# Antibody Fv design against ferrous iron transport protein A

The target is ferrous iron transport protein A from Bacillota.

Target sequence: MTLNELSPGERGLIIRVGGQGPLRLRLLDMGLISKTAFTMVKRAPLGDPIVLTLRGYTLTIREEDAMQIEVIKQ

Starting Fv, numbered sequentially along each chain: VH: QVQLVQSGAEVKKPGSSVKVSCKASGYTFTYYSINWVRQAPGQGLEWMGRIFPAVDFTDYNGKFKGRVTITADKSTSTAYMELSSLRSEDTAVYYCARFEPPDLALAYWGQGTLVTVSS VL: DIVMTQTPLSLPVTPGEPASISCRSSKSLVYYYGTHLLYWYLQKPGQSPQLLIYQASNRASGVPDRFSGSGSGTDFTLKISRVEAEDVGVYYCAQNYDDPYTFGGGTKVEIK

Backbone model:
């Protein structure tokens, strides 16, 4: 499943980050790497932005970018 | 406490190579990219590239045309920058810096390593 | 590459007076959700660069509130409301909107 498919309060584990070039590099810079545990916190009513927490910090990402991140729900 | 401690100053001849180390402590090394930035005397800052240790992936400023190689040793929490085919214009202070994901910024910097290239 | 143009190149100031540094990018730095991928660094004499302002207007941890950043799109400003002797050094703006990351040419702030 992809990260954008999680609901508020659900936890996940990152399997891999898809995409190519600049998009993938930006996601890696945010710390979105394989085997990273995270919590989906909330999303705006229109589905964008998506707020998640990992490693003690909070990230805001686009739904479009979240669709490129393969996860396992935990 | 986050620290980046770099190797000492070096004097090199044109055409040789230099390898600068950056030992990280106070955090989990694989969680953050390490970036390299240089500063020629009296000049501004120039980004050279970065490494993502968790996936062993590097990204370089194309200006250096493959003269730069960035590596990491996860067992010692140490990043390395090697610059080959040295020229006099490569005389600079070389910094390592850790990328901060929530800020999207280079927030922790090493003390810098002076590399002098002279004949 | 995104070109970062700073003005002025040199800024002599009297302690206690305000200072203002301008930075212009060759491309819009607007990122998603109202953020701007524009940064300000201070390099004090003999020191490594230190982050002052991230994402145009946010002060980094430990940075005094006399420093403020503003601007949008391609035009950004760093202000120091009351310059202190410890504020001397070279100020750089920077972007990481596109690779490679690029810095402005620097503004040397010094006491006159």
């Amino acid at each position: 499943m992809t990260l954008n498919e999680l609901s508020p309060g659900e936890r996940g584990l990152i399997i891999r980050v898809g995409g190519q070039g600049p998009l993938r590099l930006r996601l890696l810079d945010m710390g979105l790497i394989s085997k990273t545990a995270f919590t989906m916190v909330k999303r705006a009513p229109l589905g964008d932005p998506i707020v998640l927490t990992l490693r003690g910090y909070t990230l805001t990402i686009r739904e479009e970018d979240a669709m490129q991140i393969e996860v396992i729900k935990q | 406490q986050v620290q980046l401690v770099q190797s000492g100053a070096e004097v090199k001849k044109p055409g040789s190579s230099v390898k600068v180390s950056c030992k990280a402590s106070g955090y989990t090394f694989t969680y953050y990219s390490i970036n390299w930035v240089r500063q020629a005397p009296g000049q501004g800052l120039e980004w050279m590239g970065r490494i993502f240790p968790a996936v062993d992936f590097t990204d370089y400023n194309g200006k250096f045309k493959g003269r730069v190689t960035i590596t990491a040793d996860k067992s010692t929490s140490t990043a390395y920058m090697e610059l080959s085919s040295l020229r006099s214009e490569d005389t600079a202070v070389y910094y390592c810096a850790r990328f901060e994901p929530p800020d999207l910024a280079l927030a922790y910097w090493g003390q810098g390593t002076l590399v002098t290239v002279s004949s | 590459d995104i070109v970062m143009t700073q003005t002025p190149l040199s800024l002599p100031v009297t302690p206690g007076e305000p200072a203002s540094i301008s930075c212009r990018s060759s491309k819009s730095l607007v990122y998603y959700y109202g953020t701007h991928l524009l940064y300000w660094y201070l390099q004090k004499p003999g020191q490594s660069p230190q982050l002052l302002i991230y994402q145009a207007s946010n002060r980094a941890s430990g940075v005094p509130d006399r420093f403020s950043g503003s601007g949008s799109g391609t035009d950004f400003t760093l202000k120091i409301s009351r310059v202190e002797a410890e504020d001397v050094g070279v100020y750089y703006c920077a972007q990481n909107y596109d690779d490679p990351y690029t810095f402005g040419g620097g503004t040397k702030v010094e006491i006159k």

All structures and outcomes here are computed predictions, untested by experiment.

## Trial 1: VL Y101K

VL Y101, in CDR-L3, hydrogen-bonds to D29 on a target helix. With lysine in its place, the modelled interface improves, and this design becomes the current lead.

The lysine forms a salt bridge with target D29, which loses its hydrogen bond to VH S33. VH P101 gains contact with target G31, and VL Y31 with target M30. Pairing opposite charges plausibly helps, though the added packing may matter too.

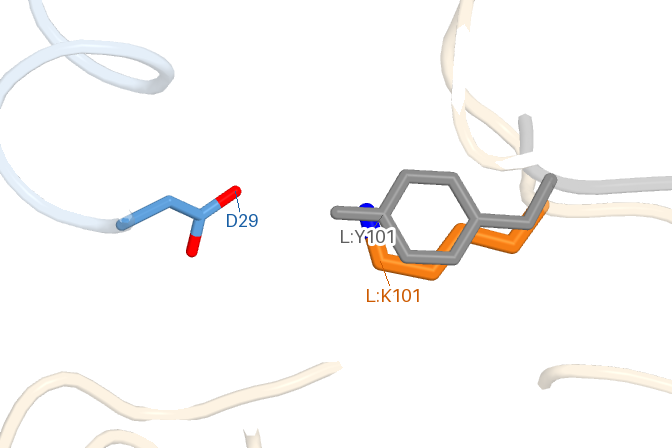
VL Y101K beside target D29, with the old side chain gray, the new one orange and the target blue. Throughout, dashed lines are the polar contacts of just the one model drawn; the text goes by what most predictions agree on, which may be fewer bonds.

## Trial 2: VH A54F and VH F57Y

In CDR-H2, VH A54 grazes target I33 and VH F57 rests against target L25. Swapping them for phenylalanine and tyrosine leaves predicted binding essentially unchanged, so the current lead stays.

VH F54 reaches target I33 and S34, and VH Y57 still meets target L25. The VL K101 salt bridge and the contact between VH P101 and target G31 disappear, perhaps offsetting the new packing.

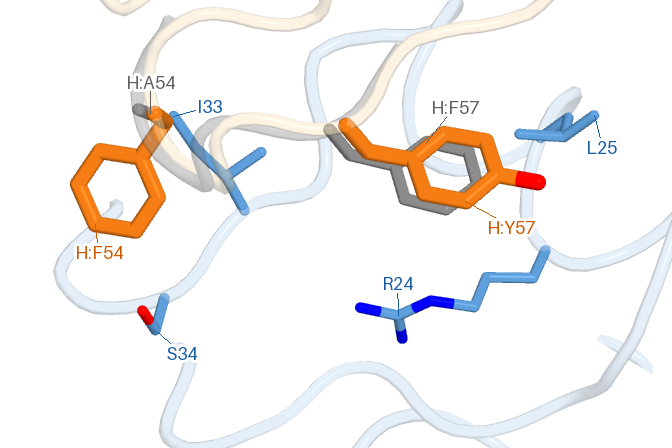
VH A54F and F57Y with target R24, L25, I33 and S34.

## Trial 3: VL Y32W

VL Y32, in CDR-L1, lies against target R62 and hydrogen-bonds to it. Tryptophan here is predicted to be damaging and is not kept.

The larger ring touches target I61, R62 and D65, but the hydrogen bond is gone, as is the VL K101 salt bridge. Broader contact apparently cannot make up for these polar interactions.

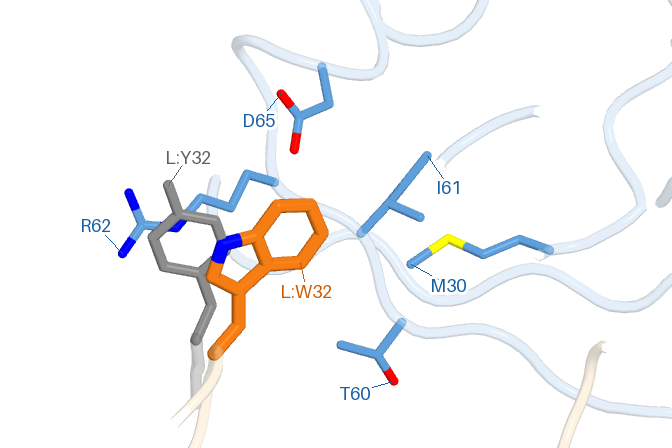
VL Y32W with target I61, R62 and D65.

## Trial 4: VL Y33R

Neighboring VL Y33 sits against target P49, T60 and R62. When it becomes arginine, the modelled interaction gets weaker, so the tyrosine stays.

The arginine finds no lasting partner. VL Y32 picks up target T60 but loses its hydrogen bond to target R62. A likely explanation is that the swap removes ring packing while placing a positive charge near another arginine.

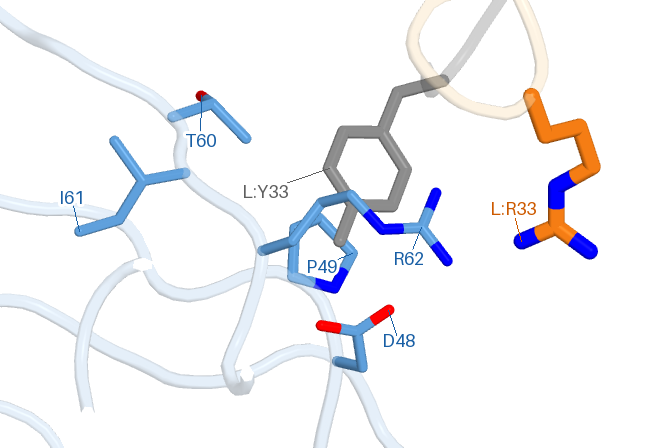
VL Y33R with target D48, P49, T60 and R62.

## Trial 5: VH Y31G and VH F52M

VH Y31 in CDR-H1 contacts target R55, while VH F52 in CDR-H2 covers L25, L28 and D29 on the target helix. Changing them to glycine and methionine is predicted to destabilize the complex severely, and both swaps are dropped.

The variant has no reliably modelled position on the target, so its contacts cannot be read. Losing two aromatic surfaces may be responsible, but either swap could dominate.

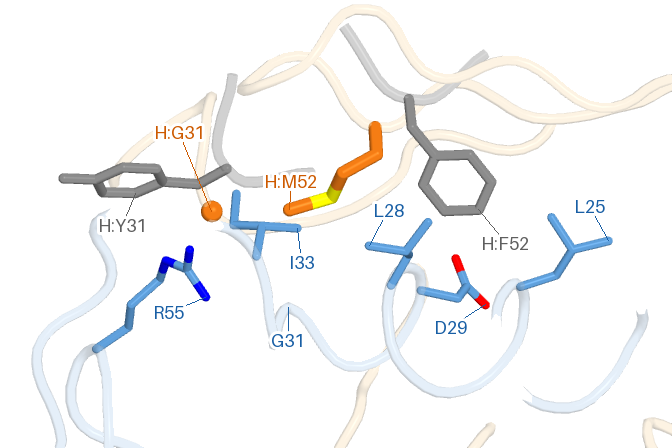
VH Y31G and F52M with target L25, L28, D29 and R55.

## Trial 6: VH F57I and VL Y97L

VH F57 leans on target L25, and VL Y97 in CDR-L3 makes a backbone hydrogen bond with target R26. Replacing them with isoleucine and leucine is predicted to be advantageous, and both swaps enter the current lead.

VL L97 preserves the backbone bond, which evidently needs no tyrosine ring. VH I57 only brushes target R24, L25 and L28, while VH D59 comes against target L25. Repacking along the helix may help, though neither swap can be credited alone. The VL K101 salt bridge vanishes, suggesting that it is dispensable.

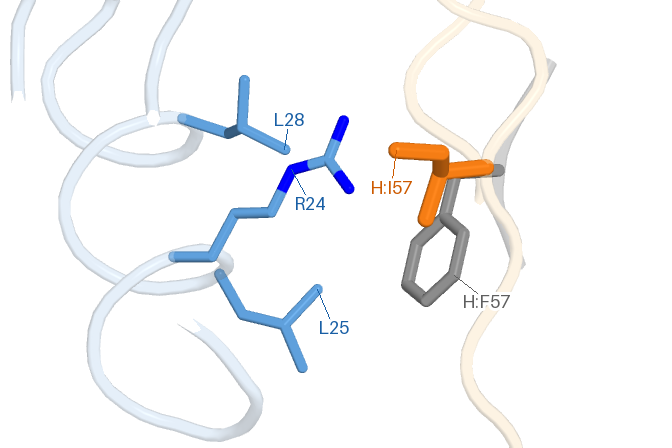
VH F57I with target R24, L25 and L28.

## Trial 7: VL Y33R

In the current lead, VL Y33 hydrogen-bonds to target D48 as well as touching target P49, T60 and R62. With arginine here, predicted binding is sharply reduced, and the swap is discarded.

No dependable arrangement of the complex emerges. Arginine might seem a natural partner for target D48, but this site appears to favor a neutral ring that can both pack and hydrogen-bond.

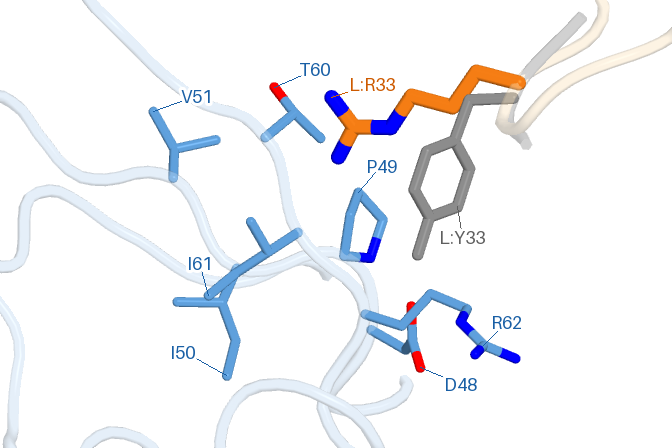
VL Y33R laid onto the earlier design's pose, with target D48, P49, T60 and R62.

## Trial 8: VH F52K and VH P101E

VH F52 covers target L25, L28 and D29, and VH P101 in CDR-H3 fits against target M30, G31 and Y57. With lysine and glutamate in their places, the modelled interface deteriorates greatly. The current lead stands.

The variant's placement is too uncertain to assign contacts. Both swaps put charges against largely nonpolar surfaces, where shedding water is probably costly, but their effects cannot be separated.

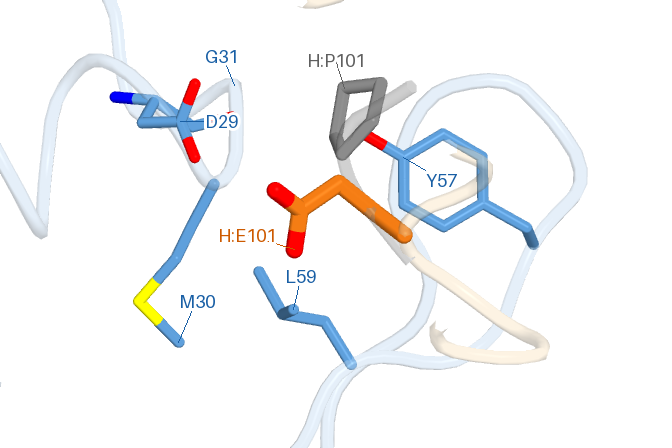
VH P101E with target M30, G31 and Y57.

## Trial 9: VL Y31I

VL Y31, in CDR-L1, rests on target M30. The swap to isoleucine is predicted to be highly damaging and is not carried forward.

This one change leaves the Fv without a trustworthy position on the target. Hydrophobicity alone seems insufficient: methionine often packs well against aromatic rings, and a shorter, branched side chain may lack the necessary reach and shape.

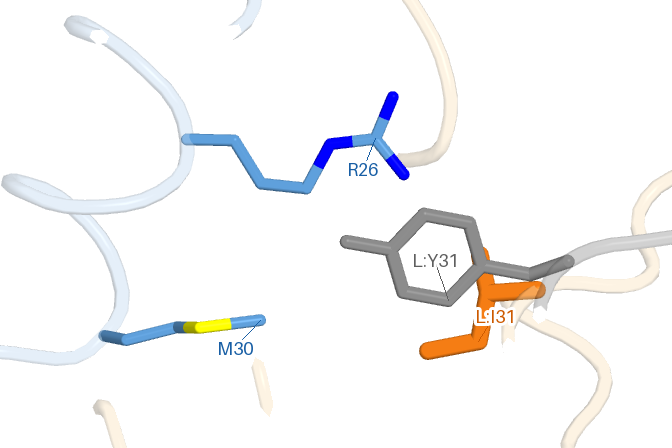
VL Y31I with target R26 and M30.

## Trial 10: VH I57E

VH I57 makes only glancing contact with target R24, L25 and L28. Glutamate is predicted to be tolerated, with no clear gain, so the current lead keeps isoleucine.

The glutamate forms a salt bridge with target R24. If this position is fairly exposed, as its light contacts suggest, competition from water could leave that bridge with little net value.

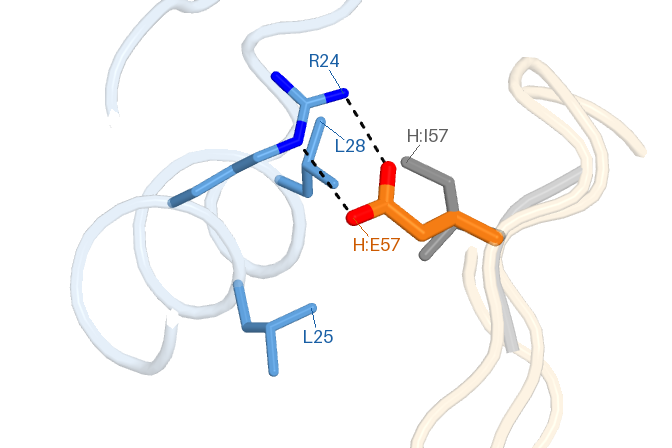
VH I57E with target R24, L25 and L28.

## Trial 11: VH L104Q

VH L104, in CDR-H3, lightly touches target R26 and M30. After a swap to glutamine, the modelled interaction is about as strong as before, and leucine is retained.

The amide hydrogen-bonds to target R26, while VL Y31 loses contact with target M30. The polar gain and the packing loss may roughly cancel.

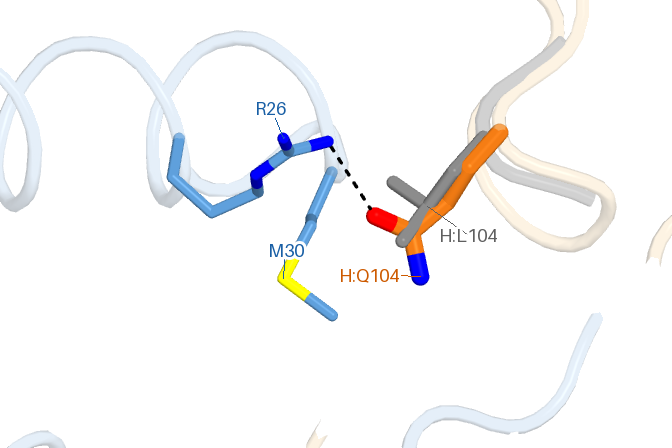
VH L104Q with target R26 and M30.

## Trial 12: VH L104P and VL L97V

VH L104 skims target R26 and M30, and VL L97 holds the backbone hydrogen bond with target R26. Proline and valine at these positions are predicted to destabilize the complex greatly, so neither is adopted.

VL V97 keeps the bond and VH P104 meets target D29, so the contacts do not explain the loss. Proline may distort CDR-H3 by restricting its backbone, although the valine could also contribute.

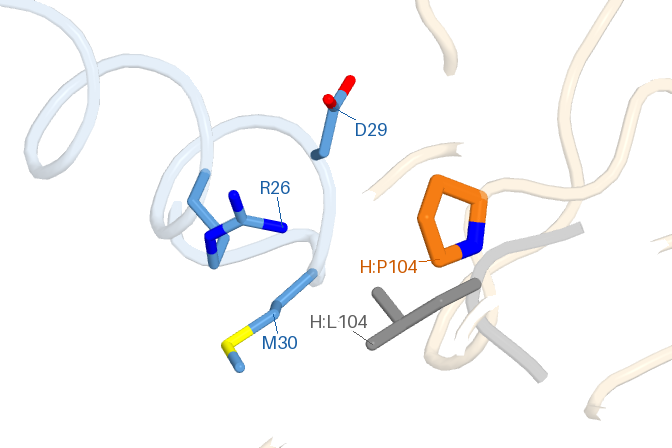
VH L104P with target R26, D29 and M30.

## Trial 13: VH F99L and VL D99S

VH F99 in CDR-H3 presses against target D29, and VL D99 in CDR-L3 just reaches target L25. Predicted binding is improved when they become leucine and serine, and both swaps join the current lead.

VH L99 still contacts target D29, while VL S99 has no persistent partner. VH L104 now settles against target R26 and D29. A smaller residue at VH 99 may let the loop sit closer, and removing a charge near target L25 may also help. The pair leaves their shares unresolved.

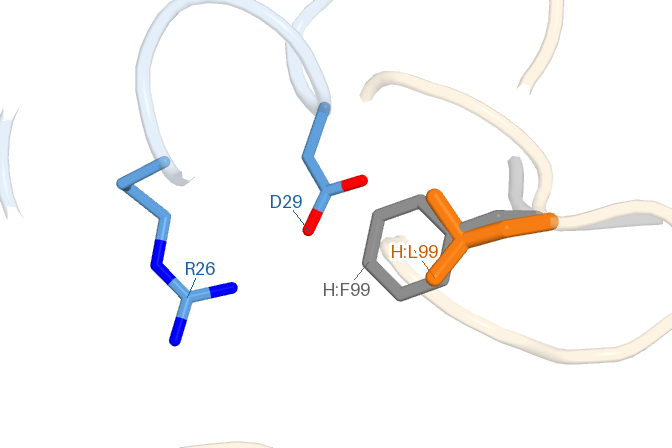
VH F99L with target R26 and D29.

## Trial 14: VH I57L and VL Y33R

VH I57 grazes target R24, L25 and L28, while VL Y33 bonds to target D48 and lies against target P49, T60 and R62. With leucine and arginine substituted, the modelled interface deteriorates, and the current lead is kept.

VH L57 makes the same light contacts, but VL R33 has no stable partner. Target R62 loses its bond to VL Y32, and CDR-H3 loses packing on target R26 and G31. VH A54 meets target I33 and the VL K101 salt bridge returns, apparently without compensating. Given trials 4 and 7, arginine is the likelier cause.

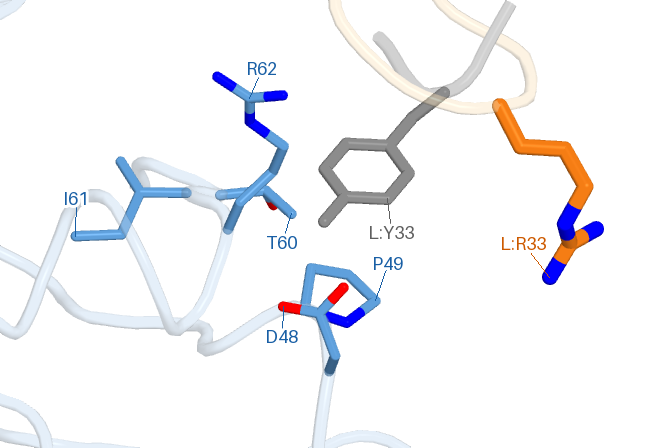
VL Y33R with target D48, P49, T60 and R62.

## Trial 15: VH P101F

VH P101 nestles against target M30, G31 and Y57. Phenylalanine makes the modelled interaction much weaker, so proline remains.

The new ring keeps those partners and adds target R55. VH V55 gains target L28, while VH L104 loses target M30. These contacts hardly account for so large a drop. Proline's compact shape or its hold on the loop backbone may be what matters, which would also fit trial 8.

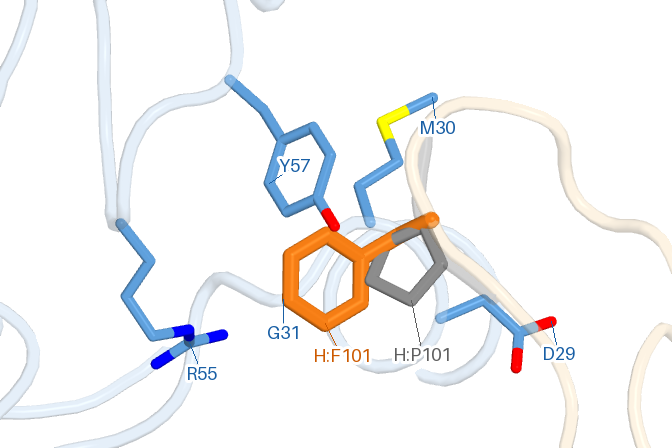
VH P101F with target M30, G31, R55 and Y57.

## Trial 16: VH I57Y and VH L104M

VH I57 brushes target R24, L25 and L28, and VH L104 lies against target R26, D29 and M30. Swapping in tyrosine and methionine reduces predicted binding, and both are set aside.

VH Y57 rests on target L25, while VH M104 retains target R26 and D29 but loses M30. That loss, or the return of a bulky ring at VH 57, could explain the result.

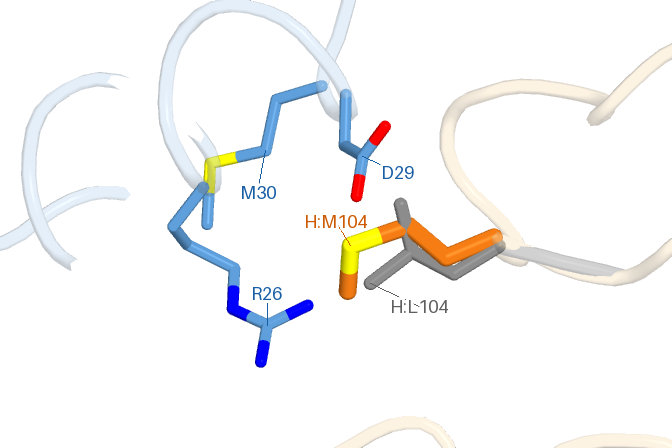
VH L104M with target R26, D29 and M30.

## The final design and the target's preferences

The best design overall comes from trial 13 and carries VH F57I and F99L with VL Y97L, D99S and Y101K. Its predicted binding is greatly improved over the start, and its interface is modelled with confidence.

Final sequence: VH: QVQLVQSGAEVKKPGSSVKVSCKASGYTFTYYSINWVRQAPGQGLEWMGRIFPAVDITDYNGKFKGRVTITADKSTSTAYMELSSLRSEDTAVYYCARLEPPDLALAYWGQGTLVTVSS VL: DIVMTQTPLSLPVTPGEPASISCRSSKSLVYYYGTHLLYWYLQKPGQSPQLLIYQASNRASGVPDRFSGSGSGTDFTLKISRVEAEDVGVYYCAQNLDSPKTFGGGTKVEIK

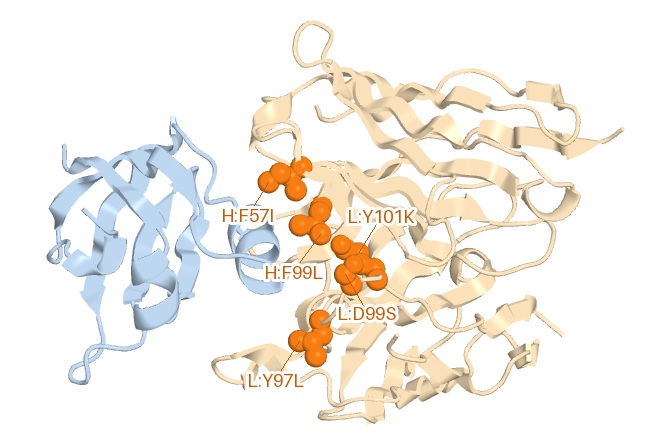
The whole final complex, with the target pale blue, the binder pale orange and side chains that differ from the start as orange spheres.

Along the target helix from L25 to M30, the predictions favor mostly nonpolar packing: aromatic rings at VH F52 and VL Y31, and leucines at VH 99 and 104. Polar contacts complete this patch, with VH R50 forming a salt bridge to target D29 and VL N96 and L97 making backbone hydrogen bonds with target R26. Lysine is favored over tyrosine at VL 101, although its salt bridge is absent from the final model.

Around target D48, P49 and R62, the predictions favor tyrosines at VL 32 and 33, which combine packing with hydrogen bonds. They also favor compact proline at VH 101, which joins VH P102 against target Y57. VH Y31 covers target R55, though it and VH F52 are tested only in paired swaps.

VH 57 is more permissive, accepting glutamate about as well as isoleucine. The swaps to avoid, according to the predictions, are VL Y31I, Y32W and Y33R and VH P101F. Paired swaps also argue, less directly, against charges at VH 52 and 101 and proline at VH 104. On this target, an extra contact or salt bridge does not by itself mean stronger predicted binding.